Engineer: The surface this antibody Fv covers is mostly β-strand, with hydrophobic side chains in the middle and charged ones around the rim. It belongs to an Sm protein from Parabasalia.

The target sequence is: MSEKPMPQDYIRLSMEKRVKVKVQEGQELEGVLHAYDEHYNIILGDVLESIMGLDKNGKFIPVRQNQIDMLFVRGDRIVSIATI

The starting Fv is: VH: QVQLVQSGAEVKKPGASVKLSCKASGYTSTFPLIHWVRQAPGQSLEWLGWIILKSGVTQYSQKFQDRVTITRDTSARTSYMELSSLRSGDTAVYFCARPLGLSQPGGFAYWGKGTLVTVSS VL: DIQMTQSPDSLAVSLGERATINCKSSQSLFSLLNGQNALAWYQQKPGQPPKVLIYWASTRFSGVPDRFSASGSGTDFTLTISSLQAADVAVYYCHQGLNMRYTFGQGTKVEIK

Folding the sequences together gives this model.
């Protein structure tokens, strides 16, 4: 799965599928892609929001998780989107 | 230019249902959202829910989720809002509204003129 | 649900003077994810639908006169009309949209003194 921003055609093909979205500042989102626009703003449903941190071995793990039913994400905050 | 054209006024008895329509014209957005908002006489605005016209994906206010159903007809670019088990407290003007794209959740840039629903015995 | 409380309920201001409306939310409206506060302001005149003035707490909507400005963060927000005009007589509403769920304040009626 690509961790880079996708071309617009790839985002269109990801509609209504679960995606993993990496956001700036160490946040990761997993949810169903319901909408996007030309600026890669998106709407996600059934969202698991993970705040990432380091364990004692230096491995990135989720340190806190939240469930959110619908979430708007600004395109300029997105690092990558990948279909799961 | 974006316009939201709403159906005409309705008079209903308690216990009935009402189904209102909102036709969007001048749309160029890939995934337009239509919000439904009501305002009882002399009262504040209450958000009922939204729908993405293309997919039919919805979200509802917790207060109204047991009585409100929002649907669409994609070919007619029309959203419908149905409120069931009407009571006198449901007398209000019902608006549809649309944000400007996806970039500003909570900023409803376009509004219909509203539809008055009167619930009386 | 997030509760929105405006103050005052009504406000009388002389023409050309400053009008200030406050809005308080029961929880923070700041989205760390989006780096912005999910708050909008609306003006409504009798018999008309609301008109958006401000979104993202401080961004003026296109065509809104410069005398309208807004500030605030977290739970406390302010709408200011720097020099009240007759056309500004209306009810003003604040509105939160955090996590794509929406709540309006009870409104503030602005009149000429």
């Amino acid at each position: 799965m690509s961790e880079k921003p996708m071309p617009q055609d790839y985002i269109r093909l990801s509609m209504e599928k679960r995606v993993k979205v990496k956001v700036q500042e160490g946040q990761e989102l997993e949810g169903v892609l319901h909408a996007y626009d030309e600026h890669y703003n998106i709407i996600l449903g059934d969202v698991l929001e993970s705040i990432m941190g380091l364990d004692k071995n230096g491995k990135f793990i989720p340190v806190r998780q939240n469930q959110i039913d619908m979430l708007f994400v600004r395109g300029d905050r997105i690092v990558s989107i990948a279909t799961i | 230019q974006v316009q939201l054209v709403q159906s005409g006024a309705e008079v209903k008895k308690p216990g009935a249902s009402v189904k209102l329509s909102c036709k969007a014209s001048g749309y160029t957005s890939t995934f337009p959202l239509i919000h439904w908002v009501r305002q009882a006489p002399g009262q504040s605005l209450e958000w009922l829910g939204w729908i993405i016209l293309k997919s039919g994906v919805t979200q509802y206010s917790q207060k109204f989720q047991d009585r409100v159903t929002i649907t669409r007809d994609t070919s007619a670019r029309t959203s419908y809002m149905e409120l069931s088990s009407l009571r006198s407290g449901d007398t209000a003007v019902y608006f549809c509204a649309r944000p400007l794209g996806l970039s500003q959740p909570g900023g409803f840039a376009y509004w219909g003129k509203g539809t008055l629903v009167t619930v009386s015995s | 649900d997030i509760q929105m409380t405006q103050s005052p309920d009504s406000l009388a201001v002389s023409l050309g003077e400053r009008a200030t409306i406050n809005c308080k939310s029961s929880q923070s409206l700041f989205s760390l994810l989006n780096g912005q506060n999910a708050l909008a302001w609306y003006q409504q005149k009798p018999g008309q639908p609301p008109k958006v003035l401000i979104y993202w707490a401080s961004t003026r909507f296109s065509g809104v006169p410069d005398r309208f400005s807004a500030s605030g963060s977290g739970t406390d927000f302010t709408l200011t009309i720097s020099s009240l005009q007759a056309a500004d007589v209306a009810v003003y509403y604040c509105h939160q949209g955090l996590n794509m769920r929406y709540t309006f304040g009870q409104g503030t009626k602005v009149e000429i003194k």

What holds them together?

Analyst: Every structure and binding effect here is inferred by computation, not observed. Numbering is sequential along each chain. HC and LC mark the antibody's heavy and light chains, and unmarked residues are the target's. HC CDR1 and CDR3 cover the region around Y36, while HC CDR2 meets H34 and M70. LC CDR1 runs along L71 to R77, and LC CDR3 reaches I43, F72 and D69.

Engineer: Each candidate is built on the best design so far, the reference, and compared with it. What do HC V57S and LC N34W do?

Analyst: That candidate is expected to be a much weaker binder. HC S57 adds a hydrogen bond to H34, but LC W34 gives up the asparagine's bonds to F72 and R74 and only leans on F72. LC W56 loses F72 too, so the indole may be crowding this site.

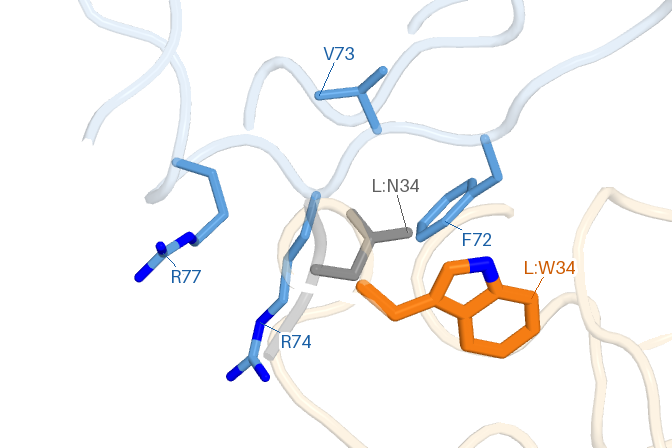
LC N34W is shown near F72 and R74, with the old side chain gray, the new one orange and target residues blue. Throughout, dashed lines are the polar contacts of just the one model drawn; only those that persist from model to model count as bonds in the text.

Engineer: And HC L102I with HC S103W, in CDR3?

Analyst: Expect a weaker binder. HC L102 lies across A35, Y36, D37, N41 and I43, whereas isoleucine, branching nearer the backbone, keeps only D37. The tryptophan picks up A35, I43 and F72, apparently without compensating.

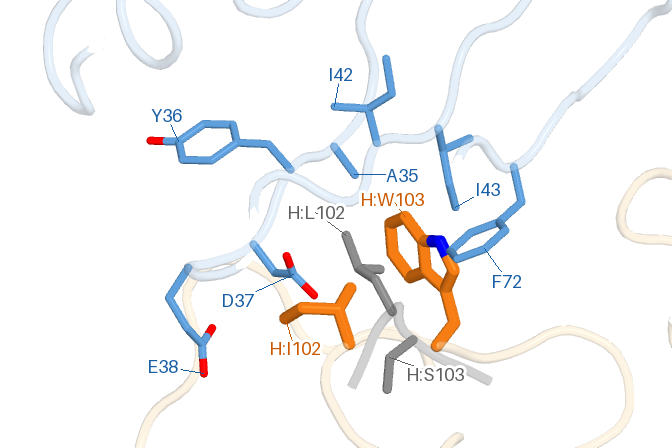
HC L102I and HC S103W appear with A35, D37, I43 and F72.

Engineer: What about HC L33F, LC L33M and LC N99R?

Analyst: Predicted binding is about the same, so the reference stays. HC F33 sits more fully against I43. LC M33 keeps V23 and L29 but trades L71 and V73 for Q27 and E49, and LC R99 touches I68 just as asparagine does.

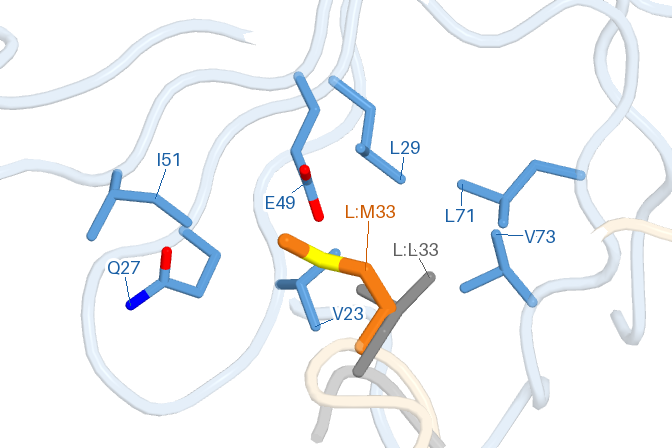
LC L33M is drawn among V23, Q27, L29 and E49.

Engineer: How does HC S29A with LC N34V fare?

Analyst: It is expected to be a stronger binder and becomes the reference. HC 29 has no lasting contact either way. LC V34 replaces polar side-chain bonding with nonpolar contact on F72 and R74, and the LC L33 backbone bonds to R74 instead of R77. A compact hydrophobe plausibly fits where tryptophan is too large, though neither substitution is tested alone.

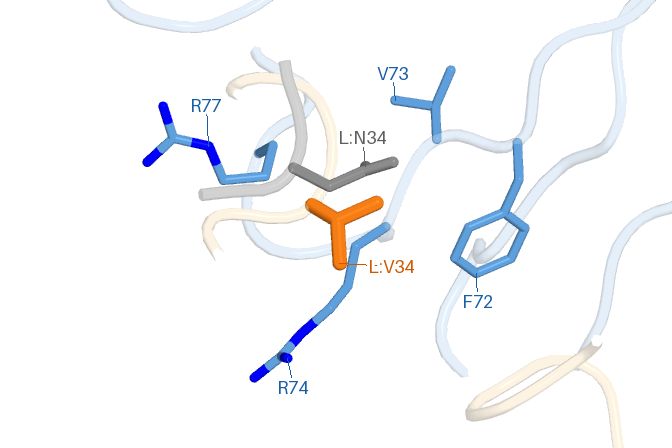
LC N34V is seen beside F72, V73 and R74.

Engineer: Take HC I52A and HC L102H.

Analyst: The prediction is a much weaker binder. Alanine is too short to reach H34 as HC I52 does. The flat, polar histidine only grazes N41 and F72, leaving the rest of the leucine's patch. HC F31 gains contacts there, seemingly too little to make up for both losses.

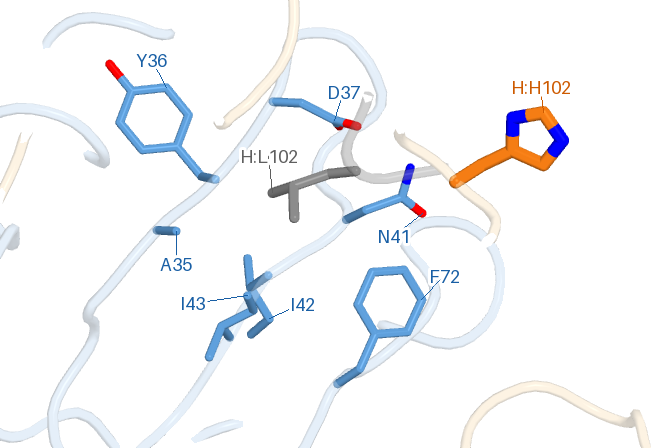
HC L102H is pictured with Y36, D37, N41 and F72.

Engineer: What if LC L32F is paired with LC M100F?

Analyst: This pair is also expected to bind much more weakly. LC F32 meets E25 and Q27 but loses the backbone hydrogen bond to R77. LC F100 keeps methionine's I43, M70 and F72 and adds L71, yet HC Q59 loses its bond to D69. A rigid ring may unsettle a spot that flexible methionine adapts to.

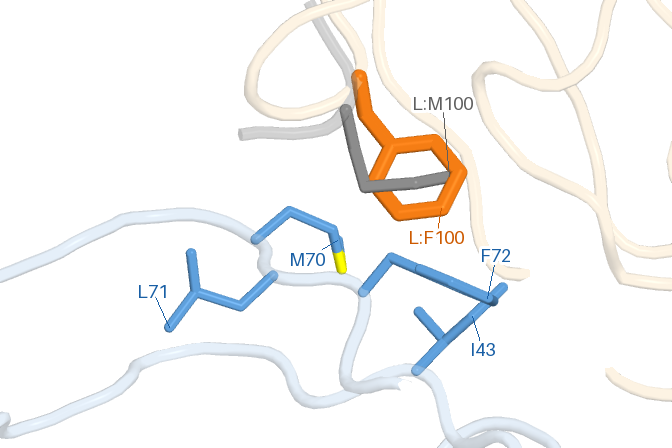
LC M100F is shown against I43, M70, L71 and F72.

Engineer: And LC L33F with LC R101L?

Analyst: No real change in binding is expected. LC F33 retains leucine's hydrophobic neighbors and adds E49. LC L101 drops the salt bridge to D69, and HC Q59 also lets go of that aspartate. These polar links may be dispensable, unless the phenylalanine offsets their loss.

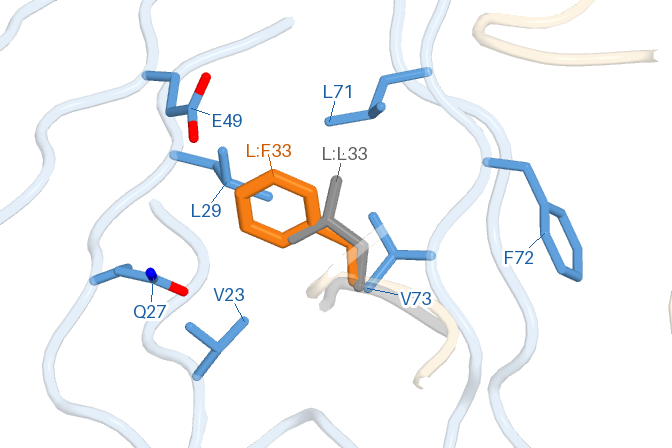
LC L33F appears with V23, L29, E49, L71 and V73.

Engineer: What comes of HC L102N and HC P105M?

Analyst: A much weaker binder is expected. HC N102 hydrogen-bonds to D37 and touches N41, but abandons A35, Y36, I43 and F72. HC M105 rests on F72 like the proline. The likelier cause is exchanging broad nonpolar coverage for polar contact.

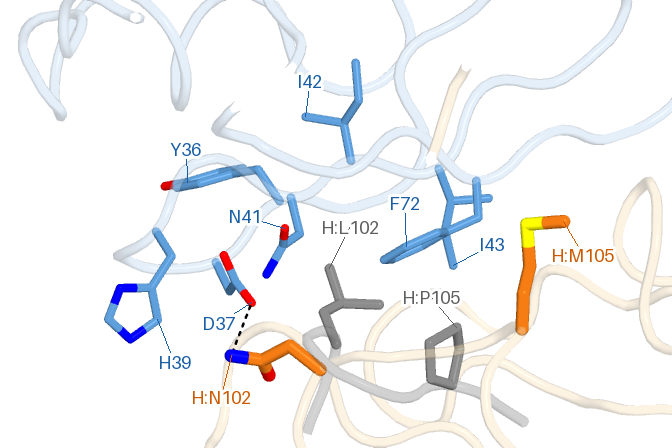
HC L102N and HC P105M are drawn near D37, N41 and F72.

Engineer: How about HC L102F, LC N99S and LC R101A?

Analyst: Together they give a much weaker predicted binder. HC F102 covers most of leucine's patch, gaining I42 and losing F72. LC S99 leaves L71, LC A101 cannot pair with D69, and LC V34 slips off R74. The ring's contacts alone don't explain the drop, which may reflect these accumulated losses.

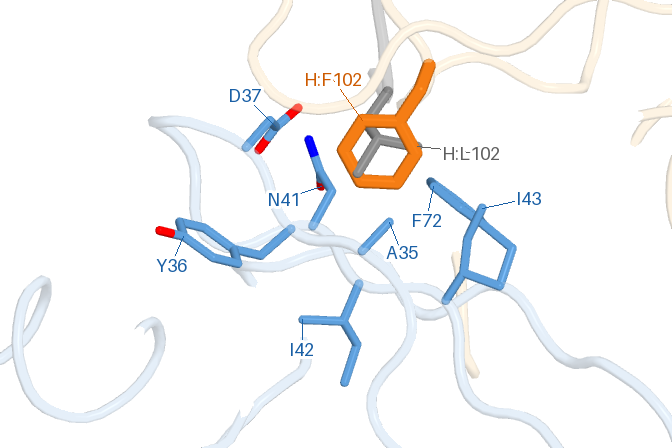
HC L102F is seen with Y36, D37, N41, I42 and I43.

Engineer: Consider LC L32W and LC N99L.

Analyst: The candidate is expected to bind about as well as the reference. LC W32 adds contact with E25 and keeps the backbone bond to R77, so a large side chain can fit there. LC L99 only brushes I68, M70 and L71, finding little use for its hydrophobicity.

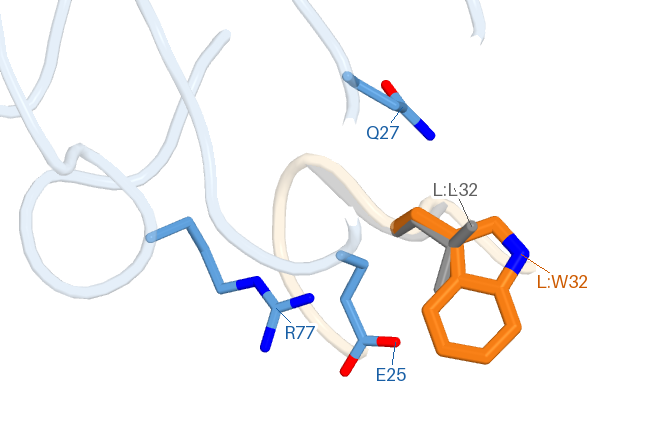
LC L32W is pictured beside E25, Q27 and R77.

Engineer: What do HC F31Y and LC Q36E bring?

Analyst: They are expected to make a stronger binder, and both carry forward. In the outgoing reference HC F31 merely skims I43, while tyrosine settles onto M15, A35 and Y36, where phenylalanine sits in the starting design. LC E36 turns a glancing contact with R74 into a salt bridge. Either the seated ring or the charge pair could be responsible.

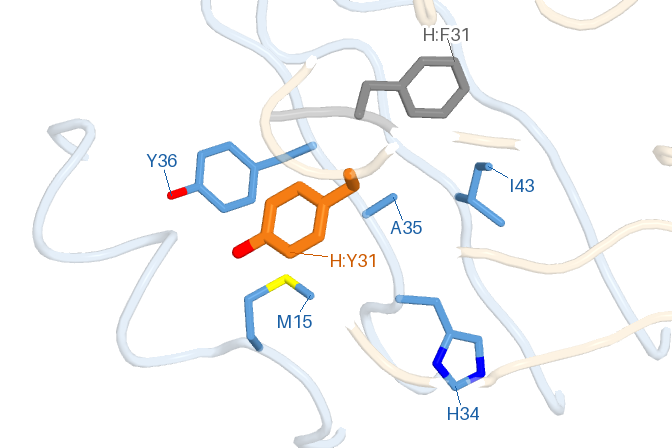
HC F31Y is shown with M15, A35 and Y36.

Engineer: And HC S55L with LC L33D?

Analyst: This one is expected to be a weaker binder. HC 55 goes from grazing E16 to touching H34. LC D33 gains a hydrogen bond to Q27, but loses V23 and L29 and puts its negative charge near E49. Repulsion beside a hydrophobic patch is a plausible cost.

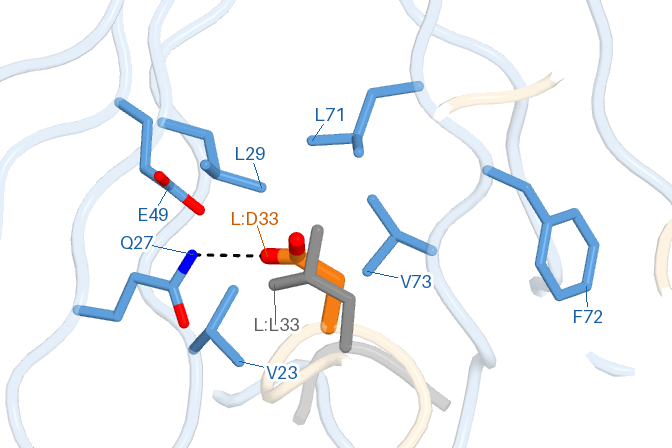
LC L33D appears among V23, Q27, L29 and E49.

Engineer: What happens with HC S103T and LC L33H?

Analyst: Expected binding is essentially level. HC 103 stays at the fringe of the interface. LC H33 hydrogen-bonds to Q27 and keeps V23, L71 and V73, though it leaves L29 and LC V34 loses its hold on R74. Polarity without a negative charge seems acceptable here.

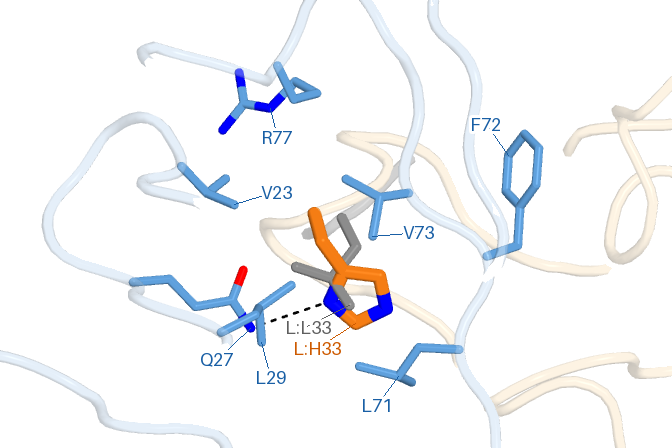
LC L33H is drawn with V23, Q27, L71 and V73.

Engineer: Take HC Y31R, HC I52V and LC L32E.

Analyst: That combination is expected to be a much weaker binder. HC R31 forfeits the ring's contacts with M15, A35 and Y36, and the shorter HC V52 hardly reaches H34. LC E32 keeps its backbone bond to R77 but brings a like charge near E25. Each could contribute.

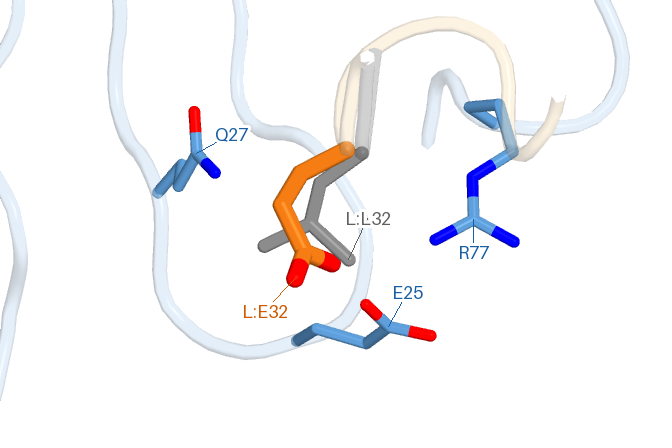
LC L32E is seen near E25, Q27 and R77.

Engineer: How do HC V57L, HC T58E and LC G35E compare?

Analyst: Again the expectation is a much weaker binder. HC L57 adds M70 to its H34 contact, but HC I52 loses H34, and HC E58 drops threonine's faint touch on M70. LC E35 forms a salt bridge with R77 while sitting close to E25. Repulsion, or the loss of a flexible glycine, may outweigh that bridge.

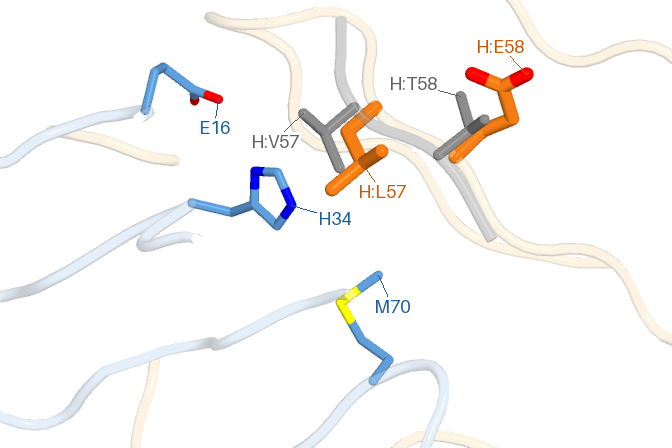
HC V57L and HC T58E are pictured with E16, H34 and M70.

Engineer: What about HC G101S, HC P105I and LC L33S?

Analyst: The result is expected to be a stronger binder, making it the new reference. LC S33 gives up V23 and L29 but keeps L71, V73 and the backbone bond to R74, adding hydrogen bonds with Q27 and the F72 backbone. HC I105 stays on F72. HC S101 makes no lasting contact, although nearby HC S103 now bonds to N41 and HC L102 loses A35. The added hydrogen bonds may explain the gain, but no single substitution can be credited.

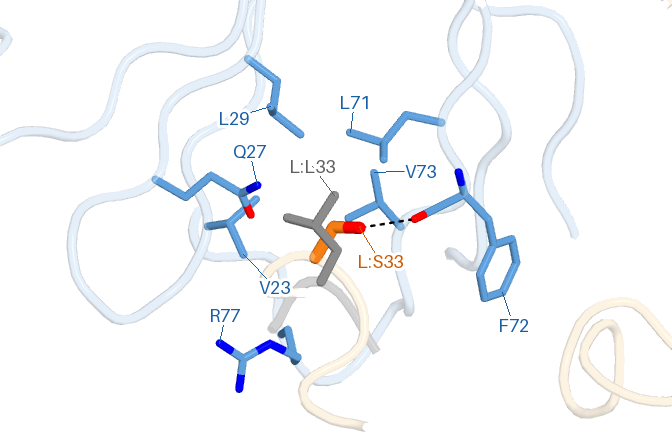
LC L33S is shown with Q27, L71, F72 and V73.

Engineer: And HC L102S with LC G35L?

Analyst: Weaker binding is predicted. Serine loses the leucine's contacts with Y36 and D37, and the bond from HC S103 to N41 goes too. LC L35 rests against R77, which glycine scarcely reaches, but that apparently doesn't repay the loss.

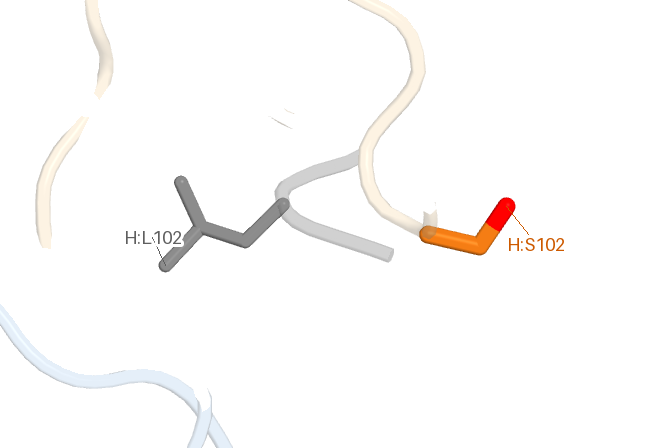
HC L102S is shown with the old binder laid onto the new pose, and no target residue is near enough to draw.

Engineer: What do HC W50R and LC V34P do?

Analyst: They are expected to yield a weaker binder. HC W50 lies against M70, which the charged arginine only skims. LC P34 keeps F72 and a backbone bond to R74, but loses valine's nonpolar contact with that arginine. Both thin the packing, which probably matters.

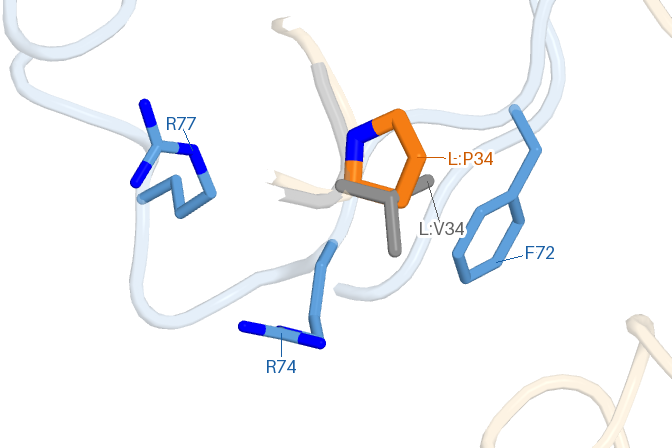
LC V34P appears beside F72, R74 and R77.

Engineer: Which design comes out best overall?

Analyst: The reference carrying HC S29A, F31Y, G101S and P105I, plus LC L33S, N34V and Q36E. It is expected to be a much stronger binder than the start, and its interface is predicted with confidence.

Its sequence is: VH: QVQLVQSGAEVKKPGASVKLSCKASGYTATYPLIHWVRQAPGQSLEWLGWIILKSGVTQYSQKFQDRVTITRDTSARTSYMELSSLRSGDTAVYFCARPLSLSQIGGFAYWGKGTLVTVSS VL: DIQMTQSPDSLAVSLGERATINCKSSQSLFSLSVGENALAWYQQKPGQPPKVLIYWASTRFSGVPDRFSASGSGTDFTLTISSLQAADVAVYYCHQGLNMRYTFGQGTKVEIK

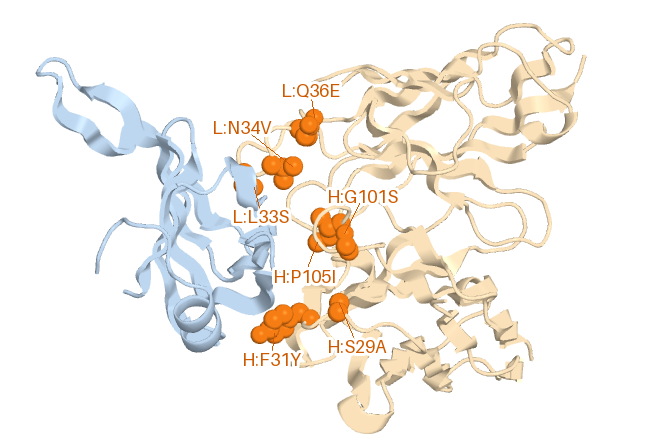
The whole final complex has the target pale blue, the binder pale orange and side chains that differ from the start as orange spheres.

Engineer: So what does this target want from a binder?

Analyst: The predictions favor nonpolar coverage of the middle, bearing in mind that substitutions come in groups. That means an aromatic ring at HC 31 for M15, A35 and Y36, isoleucine at HC 52 for H34, and tryptophan at HC 50 for M70. Around F72 they favor isoleucine at HC 105, methionine at LC 100 and a compact valine at LC 34. Leucine suits HC 102, by Y36 and D37, and every candidate replacing it is expected to be weaker.

At the rim they favor glutamate at LC 36 opposite R74, and backbone hydrogen bonds from LC CDR1 to R74 and R77. LC 33 accepts varied uncharged side chains, with serine in the best design, while LC 99 and the salt bridge to D69 look more forgiving. The predictions argue against acids at LC 32, 33 or 35, near E25 or E49, against bulky rings at LC 34 or 100, and against shortening HC 52 or putting arginine in place of the HC 31 and 50 rings.